The target is an S1 RNA-binding domain-containing protein from Pseudomonadota: MELFGEHCSHCSRRADEATRDVESWLKCEFMVDKVGQEFTGVVSSVTSFGLFVELDKVFIDGLIHVTALGDDYYHFDASKHRLLGERTNKSFRLGDSLKVQVVKVNLDDKKIDLALVGAEQKKKVVSKRFKRKQR

The starting binder is a nanobody: QVQLVESGGGLVQPGRSLRLSCAASGYIHYYNPVAWYRQAPGKQRELVASILGDIETDYADSVKGRFTISRDNGKNTVYLQMNSLKPEDTAVYYCNVMHKDYWGQGTQVTVSS

Predicted structure:
Amino acid sequence: MELFGEHCSHCSRRADEATRDVESWLKCEFMVDKVGQEFTGVVSSVTSFGLFVELDKVFIDGLIHVTALGDDYYHFDASKHRLLGERTNKSFRLGDSLKVQVVKVNLDDKKIDLALVGAEQKKKVVSKRFKRKQR
Amino acid sequence: QVQLVESGGGLVQPGRSLRLSCAASGYIHYYNPVAWYRQAPGKQRELVASILGDIETDYADSVKGRFTISRDNGKNTVYLQMNSLKPEDTAVYYCNVMHKDYWGQGTQVTVSS
Repeated sequence: MELFGEHCSHCSRRADEATRDVESWLKCEFMVDKVGQEFTGVVSSVTSFGLFVELDKVFIDGLIHVTALGDDYYHFDASKHRLLGERTNKSFRLGDSLKVQVVKVNLDDKKIDLALVGAEQKKKVVSKRFKRKQR
Repeated sequence: QVQLVESGGGLVQPGRSLRLSCAASGYIHYYNPVAWYRQAPGKQRELVASILGDIETDYADSVKGRFTISRDNGKNTVYLQMNSLKPEDTAVYYCNVMHKDYWGQGTQVTVSS
């Protein structure tokens, strides 16, 4: 049994984790000055919470929350790695290219909030529809 | 890079409860959603529950109201509280970061009289 190899692997993994934490914090700090700026990026992950987008050239990930994708209800389909709009049938998939705007950076949580450029920020339409379907 | 270790499975009678744990070997960024999946024999792995940060959650329809996903503050541990267990909940349960492909061995849950 190679004890030296096992020990070195464990230490290397802990060092890698610490380095990634610092890099994530530095990336977020770099992005604070970029709030309001637009980037192109690629959908790196699709979840029920929204789209993770890796910003081109800077390679920093941010989140477009599912409620910011437009005036629709988006269903997450894990098997197809997509969000699909119930009313519009608009879809967002892993690998899609998007234009996004940096909205907010929270250094404590290392989170970067993005908005989809070109998606009109619709006011939440409280149901004023005449003849609502069943209620 | 991040290893996730599932535990807490076992054999239980219908209607009983189990609490599964998912311990991470490294830091899971706040915006890395963690999810529980399950795979019954002969079936595809399916998403059961997911959590973003420590409060925003989502559930498969088949488990809503019975299962609760949560995350321990300050720890790299995610839990799945499974109440009112049914035989159809029998499966190997896995946890994973949703946009990563790091799968552990899982933990067996068997619900049988």

The site centers on the target's strands and a loop bearing S48 and F49. Binder P33, S50, L52 and E56 gather around that F49, while binder residues 29 to 31 reach target D109, K110 and K111. Numbering is sequential along each chain and follows no antibody scheme. All structures and effects on binding here are computed predictions, not measurements.

## Step 1: H29G, N32D, H99N

Binder H29 touches target K110, N32 has no stable contact, and H99 touches target S45. How should the H29G, N32D, H99N variant rank against the starting design?

Above it in predicted binding, so it becomes the parent, the design on which further mutations are made. N99 now meets target F52, while G29 and D32 make no lasting contact. The amide may fit well against that ring, but no single mutation can be credited.

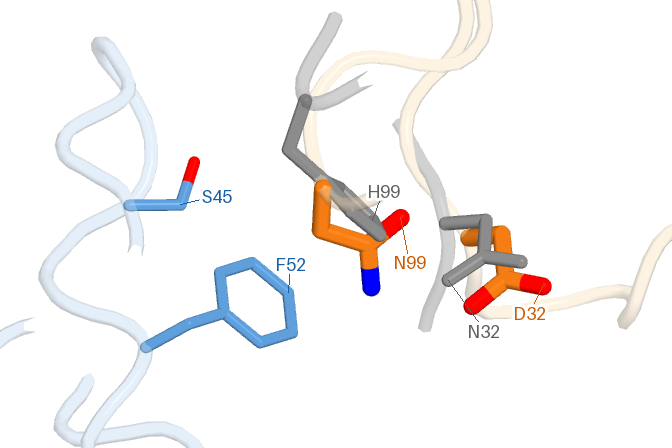
H99N and N32D with target S45 and F52; old side chains are gray, new ones orange and target residues blue. The close-ups each come from a single predicted structure, whose polar contacts are dashed; the text goes by what most predictions agree on, which may be fewer bonds.

## Step 2: D58N, M98E

Binder D58 touches target S48. M98 rests on target T47 and F76, and its backbone hydrogen-bonds to S45. Do D58N and M98E strengthen binding?

Yes, predicted binding strengthens, and both are kept. N58 hydrogen-bonds to the target's S48 backbone and touches F49. E98 lies against target T47 and bonds to both the backbone and side chain of S48. Satisfying this loop's polar groups probably outweighs the lost contacts, including binder L47's with target F76.

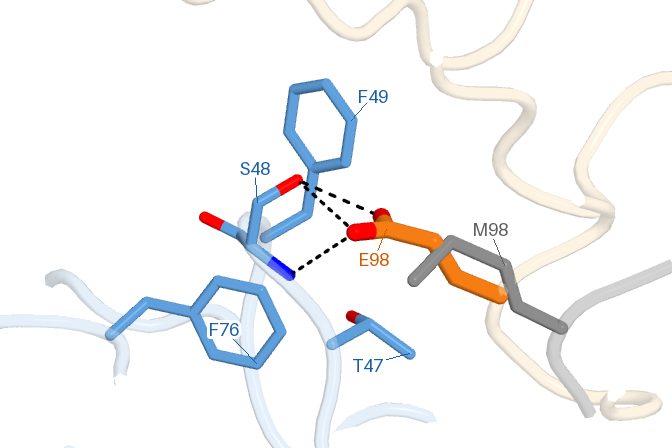
M98E with target T47, S48, F49 and F76.

## Step 3: S50Q, L52V, N58K

Binder S50, L52 and N58 all touch target F49, and S50 and N58 hydrogen-bond to target S48. How do S50Q, L52V and N58K affect affinity?

Predicted affinity falls sharply, and the parent stays. No reliable pose emerges, so new contacts are unknown. Glutamine and lysine may be too long to preserve the bonds to the loop.

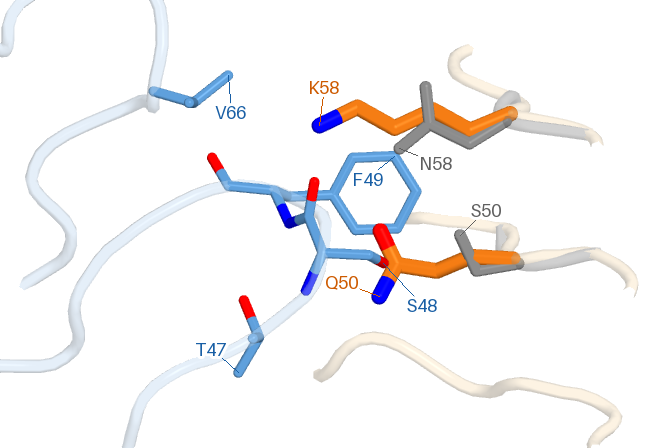
N58K and S50Q laid onto the parent's pose, with target S48 and F49.

## Step 4: S50T, L52M, E56F

Binder S50, L52 and E56 flank target F49, with S50 hydrogen-bonded to target S48 and E56 to target H65. Do S50T, L52M and E56F impair binding?

Yes, modelled binding is severely impaired, and they are dropped. The binder cannot be placed with confidence. One possible cause is that phenylalanine cannot replace glutamate's bond to the histidine.

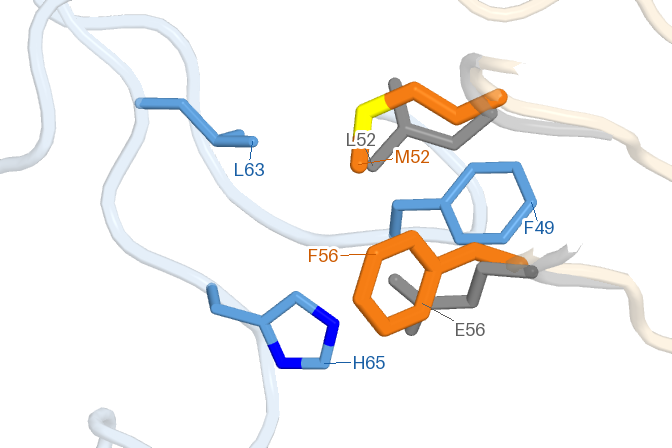
E56F and L52M laid onto the parent's pose, with target F49, L63 and H65.

## Step 5: Y30R, E56D, E98G

Binder Y30 touches target D109, while E56 and E98 bond to target H65 and S48 respectively. Where does the Y30R, E56D, E98G variant rank?

Far below the parent in predicted binding, so it is set aside. Its pose is uncertain. Glycine removes a side chain that holds the loop, and aspartate may fall short of the histidine despite keeping the charge.

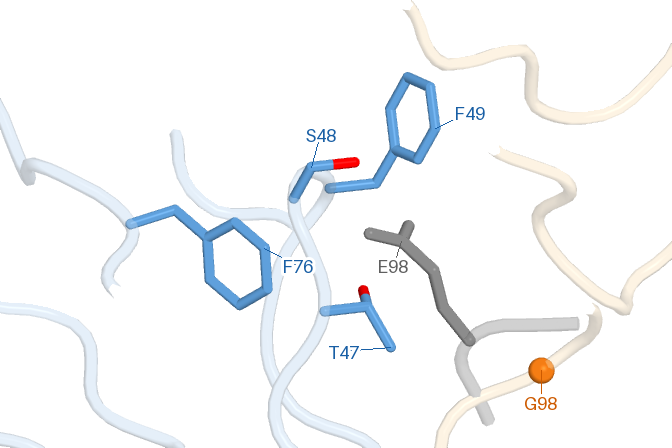
E98G laid onto the parent's pose, with target T47, S48, F49 and F76.

## Step 6: Y31W, T57M, E98N, N99H

Binder Y31 touches target D109 and K111, T57 grazes target F49, E98 bonds to target S48, and N99 meets target F52. Do Y31W, T57M, E98N and N99H strengthen binding?

No, computed binding is much weaker, and none is kept. Without a dependable pose the cause is unclear, though the shorter N98 may fail to reach the loop.

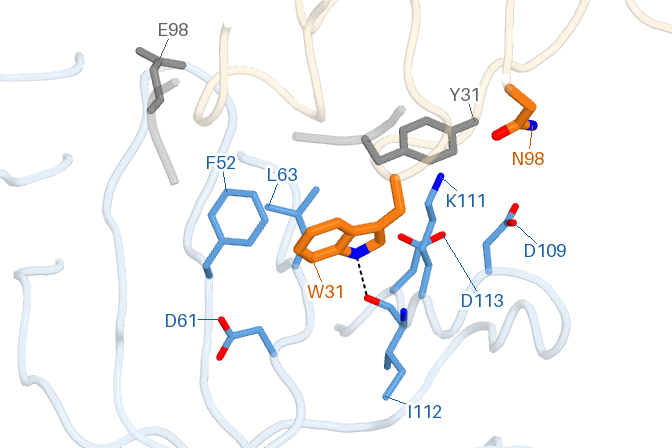
Y31W and E98N with target F52, L63, D109 and K111.

## Step 7: Y27W, E56A

Binder Y27 brushes target D21 and K110, while E56 touches target F49 and bonds to H65. What do Y27W and E56A do to affinity?

Expected affinity drops greatly, and the parent stands. W27 still brushes target D21. A56 keeps target F49 but loses H65, suggesting that the glutamate's hydrogen bond matters, although Y27W may share the blame.

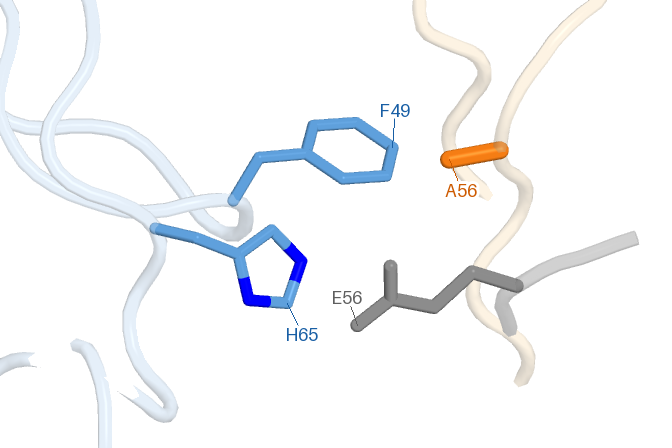
E56A with target F49 and H65.

## Step 8: I28L, D54T, D101N

Binder I28, D54 and D101 have no persistent contact with the target. Do I28L, D54T and D101N impair binding?

No, they improve predicted binding and join the parent. The new residues also stay off the target, but binder Y31 trades target D109 for contact with L63 and a hydrogen bond to D113. The effect may be indirect, through loop shape or the removal of two negative charges.

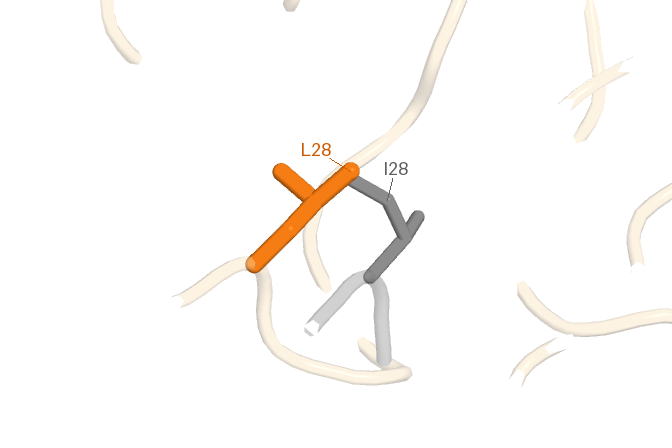
I28L, with no target residue close enough to draw.

## Step 9: Y30D, Y31L, L52V, N58I

Binder Y30 touches target D109, and Y31 engages target L63, K111 and D113. L52 rests on target F49, and N58 bonds to the target's S48 backbone. How does the Y30D, Y31L, L52V, N58I variant rank?

Far below the parent in modelled binding, so it is discarded. No clear pose is found. Isoleucine's side chain cannot hydrogen-bond and valine offers less surface, which together may loosen the hold on the loop.

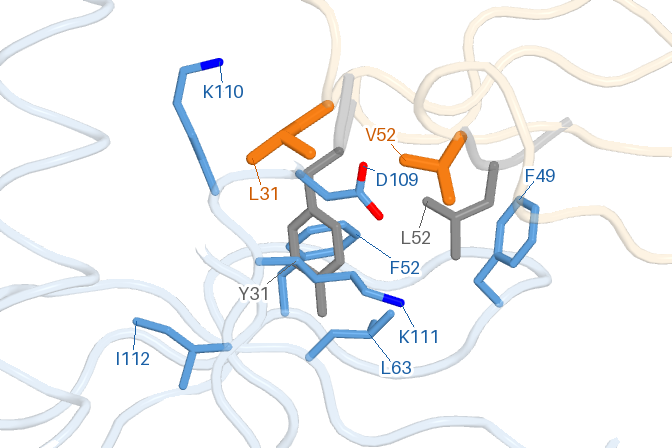
Y31L and L52V with target F49, F52, L63 and K111.

## Step 10: Y30M, L52F

Binder Y30 lies against target D109, and L52 against target F49. Do Y30M and L52F strengthen binding?

No, predicted binding weakens, and the parent is retained. The new phenylalanine touches target F49 and L63, but M30 has no stable contact. Binder Y31 shifts from target L63 and D113 to D109, and N58 loses its bond to target S48. The larger ring may gain its contact by displacing its neighbors.

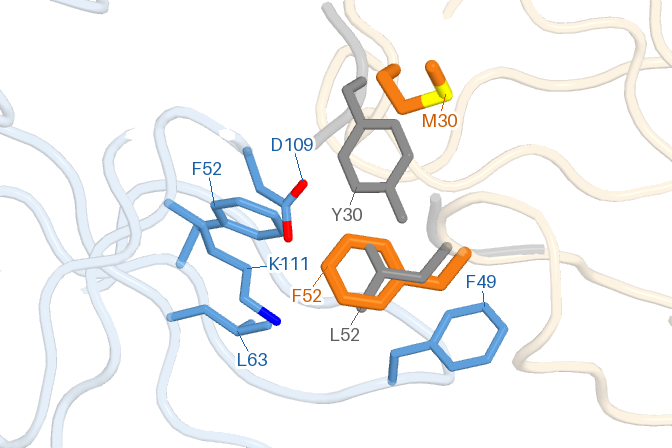
L52F and Y30M with target F49, L63 and D109.

## Step 11: Y31Q, P33Q, S50W

Binder Y31 contacts target L63, K111 and D113. P33 nestles among target T47, F49 and F52, and S50 bonds to target S48. How does affinity respond to Y31Q, P33Q and S50W?

Computed affinity decreases steeply, and the mutations are dropped. The pose is unresolved, but replacing compact proline and serine with larger residues plausibly crowds target F49.

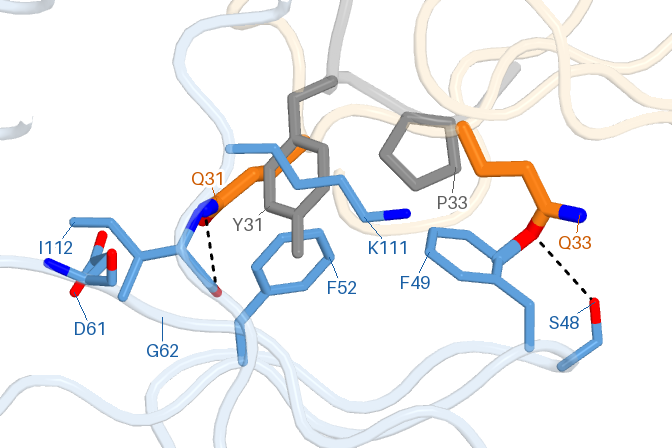
Y31Q and P33Q with target S48, F49, F52 and K111.

## Step 12: Y31D, P33G, S50F, N58Q

Binder Y31 bonds to target D113, P33 touches target T47, F49 and F52, and S50 and N58 bond to target S48. Do Y31D, P33G, S50F and N58Q impair binding?

Yes, predicted binding suffers badly, leaving the parent in place. There is no trustworthy pose. Losing proline's packing surface and serine's hydroxyl may each contribute.

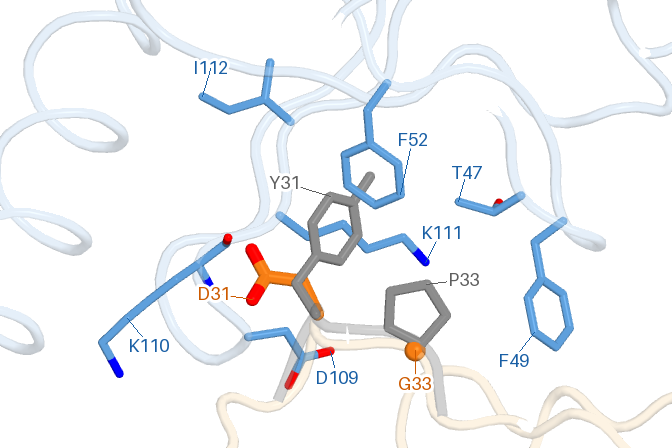
Y31D and P33G laid onto the parent's pose, with target T47, F49, F52 and K111.

## Step 13: G26A, S50A, Y59H

Binder G26 grazes target E17, S50 bonds to target S48 beside F49, and Y59 has no regular partner. Where does the G26A, S50A, Y59H variant rank?

Below the parent in predicted binding, so it is not kept. A26 and H59 make no lasting contact. A50 still touches target F49 but loses the hydrogen bond, which suggests that small size alone is insufficient here, though S50A is not tested separately.

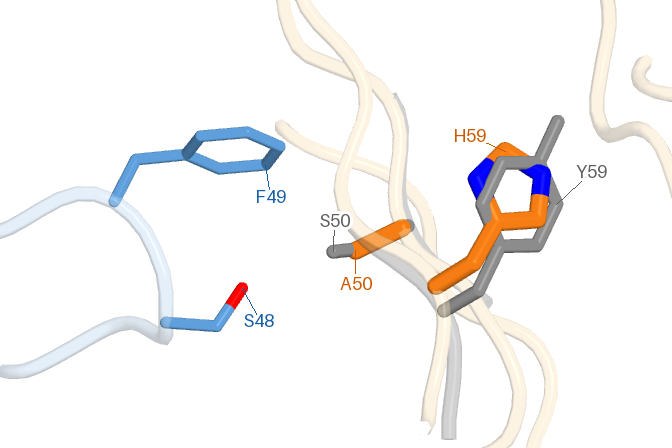
S50A and Y59H with target S48 and F49.

## Step 14: Y30L, Y31E, V34M, I55S

Binder Y30 touches target D109, Y31 engages target L63, K111 and D113, and V34 and I55 lack stable contacts. Do Y30L, Y31E, V34M and I55S strengthen binding?

Yes, modelled binding strengthens, and all four enter the parent. E31 hydrogen-bonds to target S24 and lies against K110, whose positive charge may suit it. L30 only skims target D109, while M34 and S55 remain off the interface. Their individual contributions cannot be separated.

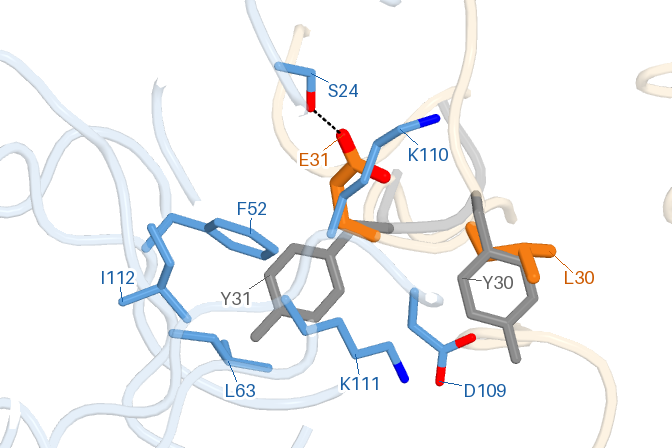
Y31E and Y30L with target S24, D109, K110 and K111.

## Step 15: G26A, E56P

The backbone of binder G26 now hydrogen-bonds to target E17, and E56 still holds target F49 and H65. What effect do G26A and E56P have on affinity?

Predicted affinity decreases greatly, and neither is kept. The binder's placement is uncertain. Proline removes the carboxylate that bonds to the histidine and may also distort the backbone.

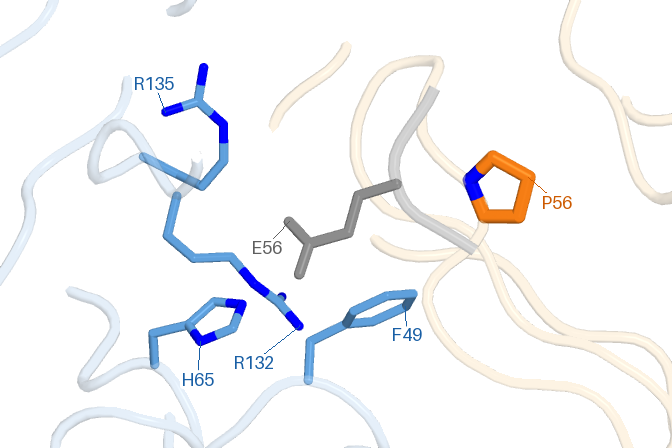
E56P laid onto the parent's pose, with target F49 and H65.

## Step 16: Y27F, S50L, G53N

Binder Y27 lies along the target's helical E17, R20, D21 and S24. S50 bonds to target S48, and G53 has no consistent contact. Do Y27F, S50L and G53N impair binding?

Yes, computed binding is heavily impaired, and the parent remains. No convincing pose emerges. Since F27 keeps an aromatic ring, the bulky, nonpolar L50 seems a likelier cause, though losing glycine's flexibility could also matter.

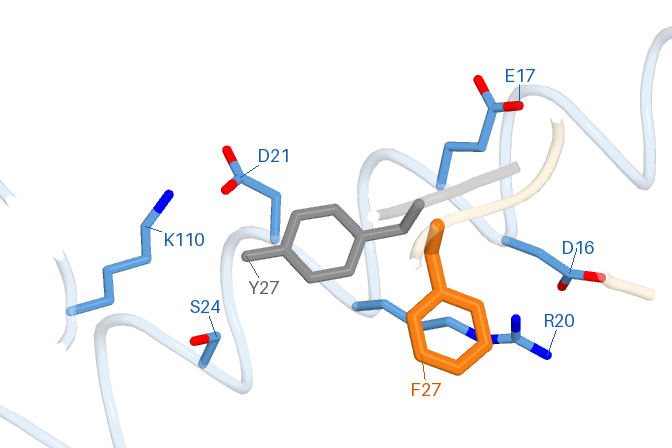
Y27F laid onto the parent's pose, with target E17, R20, D21 and S24.

## What this target wants

The best design comes from step 14, also carries the mutations of steps 1, 2 and 8, and is predicted to bind far better than the start, with a confidently modelled interface: QVQLVESGGGLVQPGRSLRLSCAASGYLGLEDPMAWYRQAPGKQRELVASILGTSETNYADSVKGRFTISRDNGKNTVYLQMNSLKPEDTAVYYCNVENKNYWGQGTQVTVSS

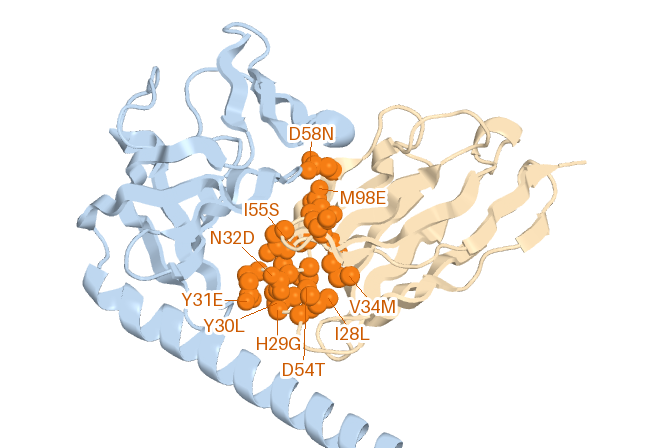
The whole final complex, with the target pale blue, the binder pale orange and side chains that differ from the start as orange spheres.

Because mutations always come in groups, preferences at single positions are inferences. The predictions favor hydrogen-bonding partners for target S48, supplied by a small S50, an amide at N58 and a long, acidic E98. They also favor compact, nonpolar P33 and L52 against target F49, and E56 reaching target H65.

Around this core, binder N99 meets target F52, G26 and Y27 lie against the helix bearing target E17, and E31 links target S24 and K110. Framework Y37 and L47 touch target A78 and F76 respectively.

The predictions argue against enlarging binder S50 or removing its hydroxyl, shortening E98, or replacing P33, L52, E56 or N58. They leave more room for change at binder positions 28 to 32 and at some positions off the interface, provided the contacts around target S48 and F49 stay intact.